# Designing a nanobody against tubulin-specific chaperone A

How can a binder hold on to helices whose exposed faces mix charged and greasy side chains? Covering hydrophobic surface can pay well, but a charge that loses its water needs a partner in return. That is the problem posed by this site on tubulin-specific chaperone A, from Fungi incertae sedis. Every complex here is a computer model, and every binding outcome is a prediction drawn from it.

The target: MSTIQRHLEIKTGVVKRIYKEGLYYIKEKDQQQAKIDKMVENGEDEYDIKKQREVLDETLRMIPDGKKRLAAAYQELQTLVLQNAEEPSVNATKEFKNASELLKEIEL

The starting nanobody: QVQLVESGGGLVQVGGSLRLSCVVSGSRFGYHFIGWYRQAPGKRREMVADISSEGSANYAGSVKGRFTISRDNAKKTSYLQMNNVKPEDTGVYYCRLFGFNSYWGQGTQVTVSS

This is the structural model for those sequences.
Amino acid sequence: MSTIQRHLEIKTGVVKRIYKEGLYYIKEKDQQQAKIDKMVENGEDEYDIKKQREVLDETLRMIPDGKKRLAAAYQELQTLVLQNAEEPSVNATKEFKNASELLKEIEL
Amino acid sequence: QVQLVESGGGLVQVGGSLRLSCVVSGSRFGYHFIGWYRQAPGKRREMVADISSEGSANYAGSVKGRFTISRDNAKKTSYLQMNNVKPEDTGVYYCRLFGFNSYWGQGTQVTVSS
């Protein structure tokens, strides 16, 4: 495995991990909001609802951070792919193909 | 343009089975999580099941053991197998494609009759 193939593999993994973490935060946000809505509807204790809203606020802050980190990691991977797009020893590798496919899938 | 189309809804007897499908177009599908939600008349839309890109599934407590979510990445399709259905399972079932932008289908009606 060449140095470029290793970098493609590592940076592809970084993008995948950040994207997946972002999806879990979005799922967690929805679950927390549904829990709060249920607590309000049931007339639960005001202190408990306040604590749950604080948990939601923490989750909400992680989503923009995740988008920012994704954009940075995406750009790094995209740069490496573009630099090697015309290099047959790289552009035929599975690492290059996997990186290229990931970049097409992810929306910033 | 991403589109999600649910199908397979209809009338089913209590204790019966029904299989819902959600076909996704305009996306590669393989890196996204997908979920099923439902909304009964007069109630909030609630999560039923979701499945990660790697196949890890989660279920609402009310359906655990009775429903199974799956995905076929080659067909860009998610399935919700509904077994031993109950009257409280009646509602409109929606699929959702997770991303930083979420996409929803139009929904398919499931009606459980006694």

Residues are numbered sequentially along each chain, with no antibody scheme. Each candidate mutates the incumbent, the best design so far.

## The aromatic side chains

Can leucine stand in for the binder's F100, which lies against target Y19, G22, I26, K67 and L70? F100L is predicted to bind more weakly, and its placement becomes uncertain. Leucine may cover this patch less well in the starting design.

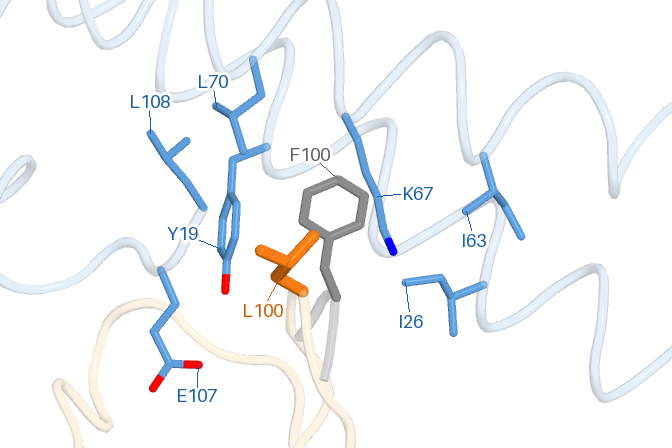
F100L laid onto the earlier design's pose near target Y19, I26, K67 and L70, with the old side chain gray, the new one orange and target residues blue. Only one of the repeated predictions is pictured each time, with dashes for its possible hydrogen bonds; the discussion ignores those that don't recur across predictions.

What about Y31F with D50S, when binder Y31 touches target K16, Y19, L102 and E105, and binder D50 forms a salt bridge with target K27? Predicted binding is far weaker, with no reliable pose. A hydroxyl and a charge vanish together, so either loss could be responsible.

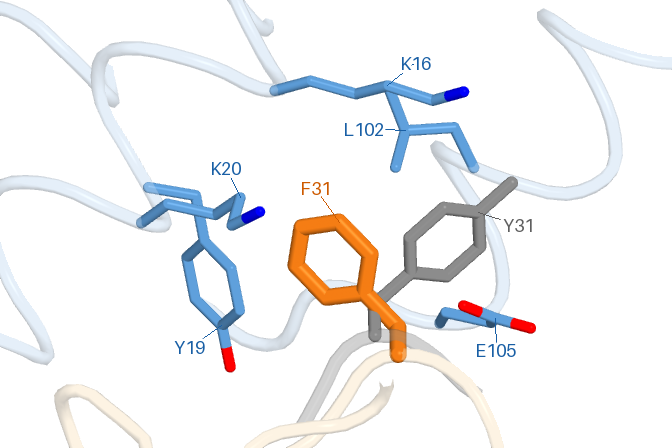
Y31F beside target K16, Y19, L102 and E105.

What happens with F98V and Y103N, given that binder F98 rests on target K27 and binder Y103 hydrogen-bonds to target E107? The candidate is predicted to bind about as tightly, and the incumbent stays. V98 meets target I26, while N103 finds no lasting partner. Both original contacts appear dispensable, unless the effects cancel.

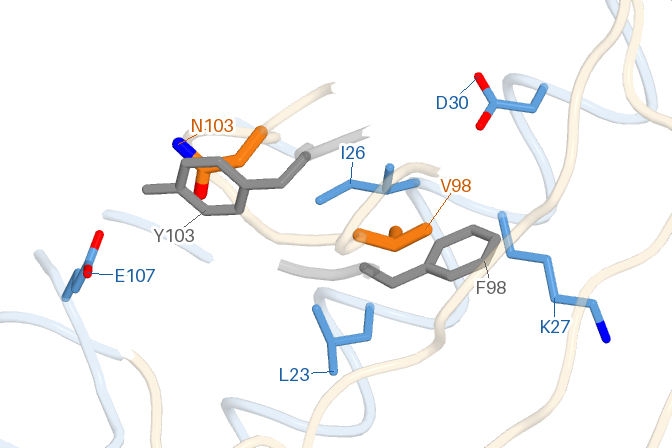
F98V and Y103N near target I26, K27 and E107.

## CDR1 and its neighbors

Binder R28 leans on target E105, and binder E54 pairs with target K20: what if both shorten, through R28N and E54D? This candidate is predicted to bind more tightly and becomes the incumbent. N28 hydrogen-bonds to target E101 and gains a backbone hydrogen bond with E105, while D54 keeps the salt bridge and nestles against K20. Either improvement in fit could account for the gain.

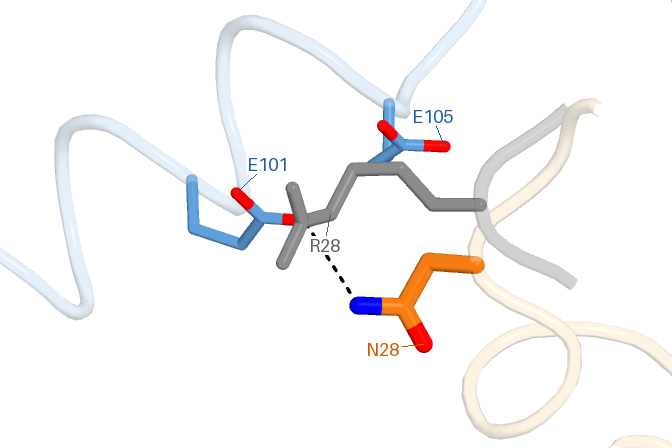
R28N beside target E101 and E105.

Can arginine replace binder F33, which covers target K20, L23 and Y24? F33R is predicted to bind much more weakly and cannot be placed with confidence. It probably trades useful ring packing for a positive charge close to a lysine.

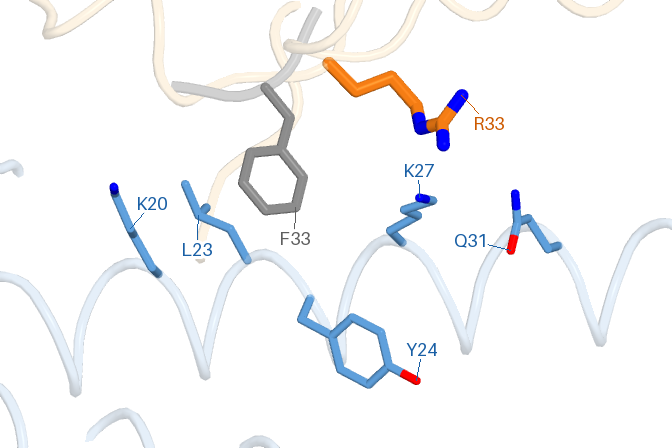
F33R among target K20, L23, Y24 and K27.

Binder S27 only grazes target E105, so what follows from S27N, together with Y103N at the hydrogen bond to target E107? The pair is predicted to bind far more weakly. N27 brushes target K104 and E105, N103 again lacks a steady partner, and binder F100 reaches target I63. Since Y103N was tolerated in another pairing, suspicion falls on S27N, without proof.

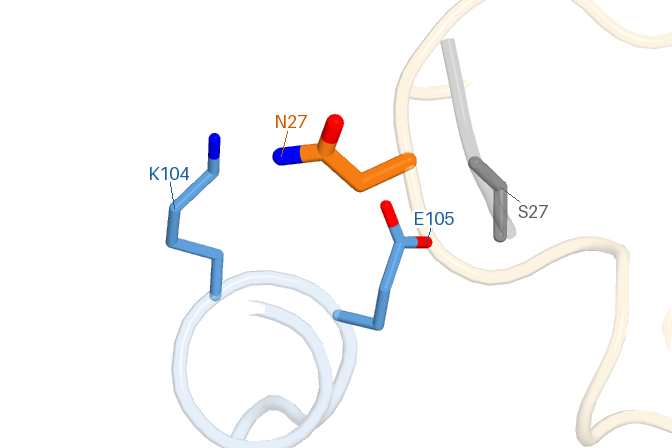
S27N near target K104 and E105.

What do F33G and S53E do, where binder F33 sits on target K20, L23 and Y24, and binder S53 just reaches K20? Much weaker binding is predicted, and no dependable pose emerges. Losing the ring is a plausible cause, but the glutamate's effect cannot be separated from it.

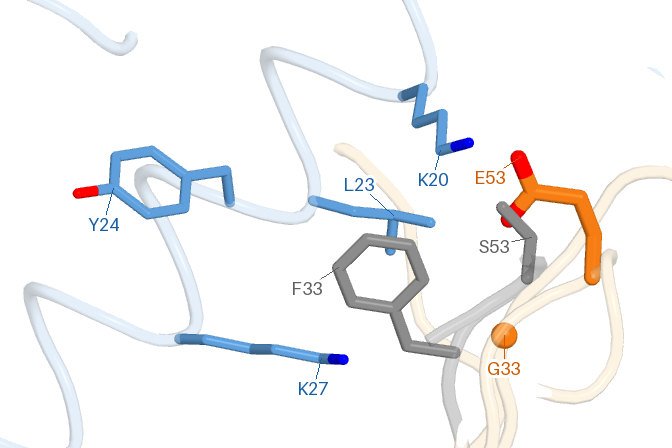
F33G and S53E near target K20, L23 and Y24.

## Around target K20, L23 and K27

Suppose D50I and N58L replace the binder's salt bridge to target K27 and its faint contact with K27 and Q31: what then? The candidate is predicted to bind more weakly. I50 touches K27, L58 touches K27 and Q31, and binder Y37 and M47 reach target D30. However, the D50 bridge is gone, as are binder D54's bridge to target K20 and binder F100's contact with target Y19. The added packing apparently cannot repay these losses.

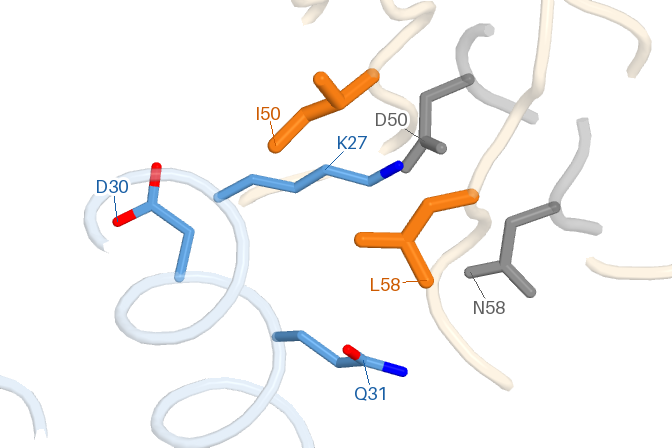
D50I and N58L beside target K27, D30 and Q31.

Back in CDR1, what does S27G alone do to the binder's glancing contact with target E105? Predicted binding becomes far weaker, and the pose is left in doubt. So slight a contact does not explain this. Serine may support the loop's shape, which would also fit the S27N result.

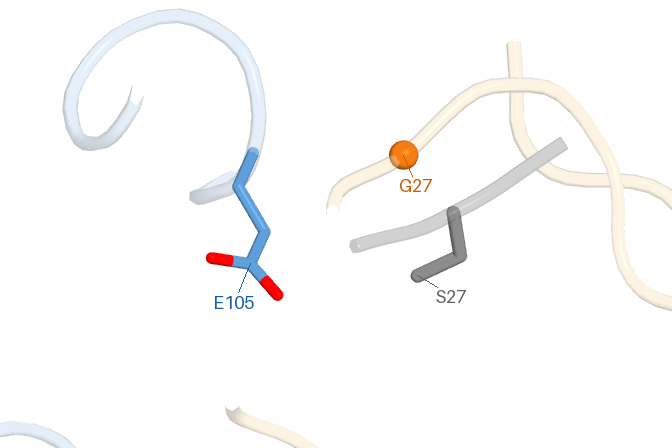
S27G near target E105.

Binder G99 lightly touches target Y19, L23 and I26, so how does G99I fare? It is predicted to bind much more weakly, with no convincing placement. Despite the hydrophobic neighbors, there may be no room for a side chain, or the loop may need glycine's backbone freedom.

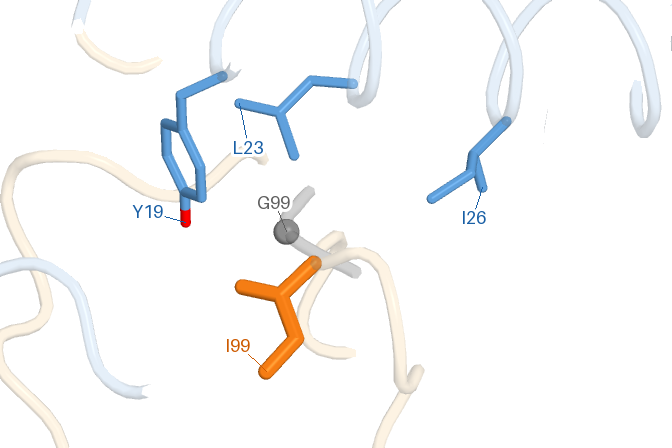
G99I among target Y19, L23 and I26.

What does S53D alone do where the binder's serine skims target K20? Tighter binding is predicted, and the mutation joins the incumbent. D53 lies along K20 and forms a salt bridge with it. The lysine evidently has room for another acidic partner beside binder D54.

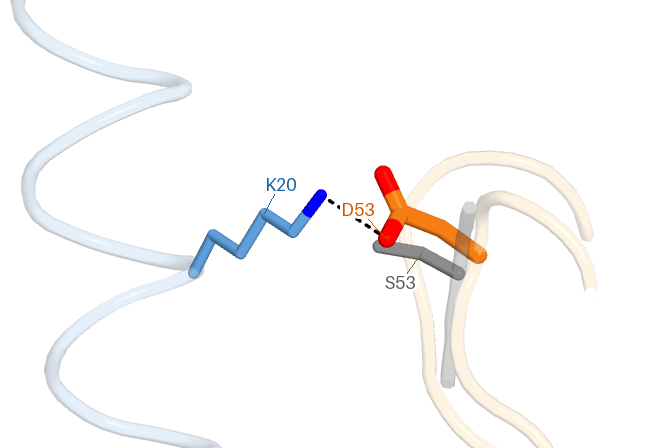
S53D beside target K20.

## Across the three loops

How does F100L behave in this incumbent, where binder F100 contacts target G22, I26, K67 and L70? This time it is predicted to bind about as tightly, and it is not kept. L100 settles against target Y19 and L70. Perhaps the mutations gathered since the start make the ring less important, a reminder that outcomes depend on background.

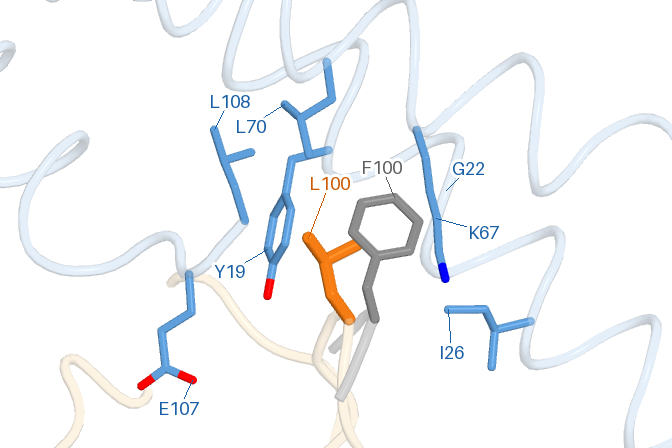
F100L near target Y19, I26, K67 and L70.

What of F33Y with D54F, altering the binder's ring on target K20, L23 and Y24 and its salt bridge from position 54 to K20? The candidate is predicted to bind far more weakly and has no trustworthy pose. The added hydroxyl may fit badly, the lost acid may matter, or both.

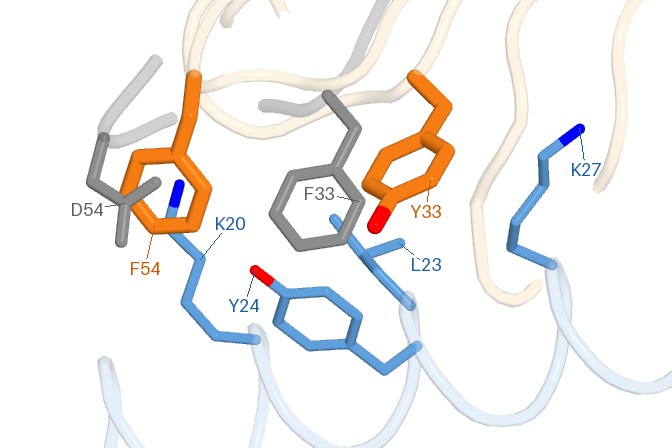
F33Y and D54F near target K20, L23 and Y24.

Binder R96 forms a salt bridge with target D30, but can the neutral glutamine of R96Q do that job? Weaker binding is predicted. Q96 scarcely reaches D30, suggesting that arginine's length and charge both help.

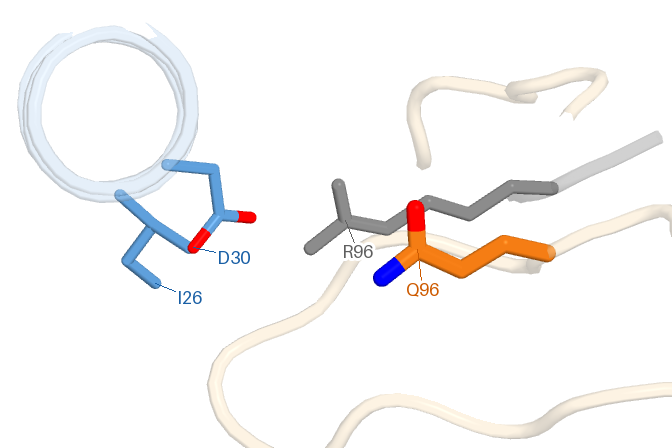
R96Q near target I26 and D30.

And H32F, when binder H32 both rests against and hydrogen-bonds to target Y19? It is predicted to bind more weakly. F32 contacts target E105 instead. Phenylalanine lacks histidine's ring nitrogens, so the lost hydrogen bond is a likely reason.

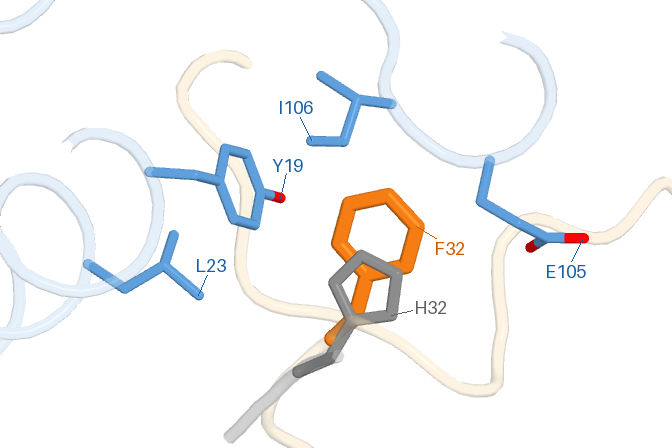
H32F near target Y19, L23 and E105.

## CDR2 and its surroundings

Binder N58 sits at the edge of contact with target K27 and Q31, so what does N58D change? The candidate is predicted to bind more tightly and takes over as incumbent. D58 lies against K27, forms a salt bridge with it and hydrogen-bonds to Q31. Since the side chain's shape hardly changes, charge probably supplies the gain.

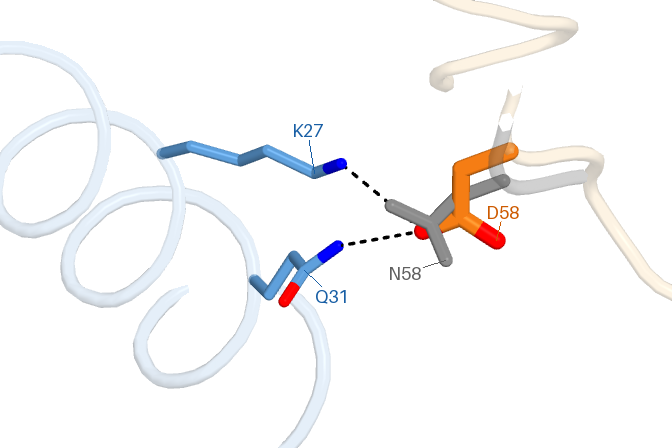
N58D beside target K27 and Q31.

Does the extra methyl of S52T matter where binder S52 just brushes target Y24? Predicted binding is essentially unchanged, so serine stays. T52 makes fuller contact with Y24, but apparently to little benefit.

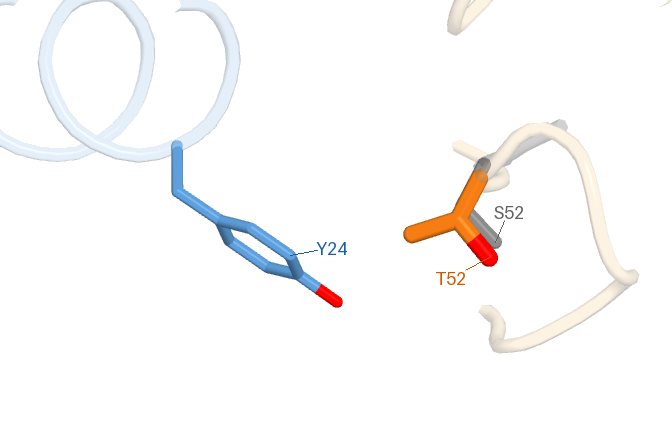
S52T beside target Y24.

What follows from Y31H with D54N, when binder Y31 touches target K16, L102 and E105, and binder D54 pairs with target K20? This combination is predicted to bind more weakly. H31 keeps those neighbors and adds a hydrogen bond to E105, and binder F100 picks up target Y19 and I63. N54, however, only grazes K20. The lost salt bridge is a likely cost, though the smaller ring may contribute.

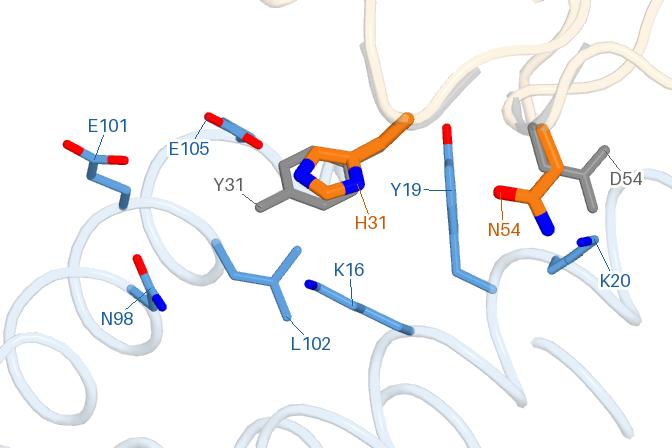
Y31H and D54N near target K16, K20, L102 and E105.

## What this target wants

The best design overall carries R28N, S53D, E54D and N58D. It has a confidently modelled interface and is predicted to bind far more tightly than the starting nanobody.

Its sequence: QVQLVESGGGLVQVGGSLRLSCVVSGSNFGYHFIGWYRQAPGKRREMVADISDDGSADYAGSVKGRFTISRDNAKKTSYLQMNNVKPEDTGVYYCRLFGFNSYWGQGTQVTVSS

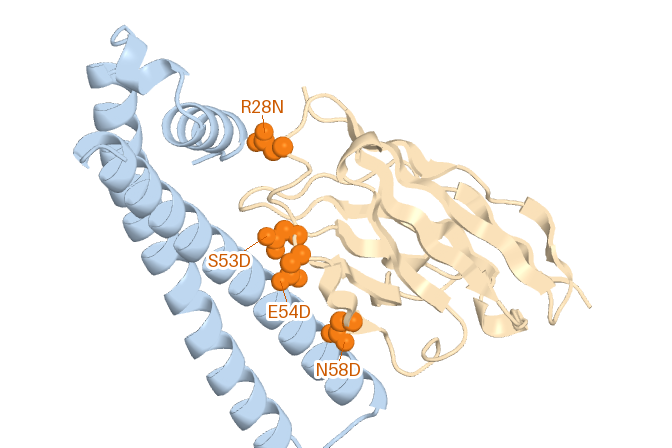
The whole final complex, with the target pale blue, the binder pale orange and the side chains that differ from the start as orange spheres.

The predictions favor aspartates around the target's lysines: binder D53 and D54 at K20, and binder D50 and D58 at K27. The evidence is cleanest for positions 53 and 58, where aspartate was introduced alone. The target's acids take positive partners, with binder R96 at D30 and the untested framework residue R44 at E41.

Alongside these charges, the models favor binder F33 over target L23 and Y24, binder H32 hydrogen-bonded to target Y19, and binder Y31 against target K16, L102 and E105, although Y31 was never changed alone. Binder position 100 suits a hydrophobic side chain near target L70, with phenylalanine the safer choice. Binder N28 still touches target E105, but its earlier hydrogen bonds are absent from the final model. Binder positions 52, 98 and 103 look more forgiving.

The predictions argue against neutralizing the salt bridges, putting arginine at binder position 33, or swapping H32 for a nonpolar ring. They also favor keeping binder S27 and G99, small residues that seem to matter far more than their faint contacts suggest.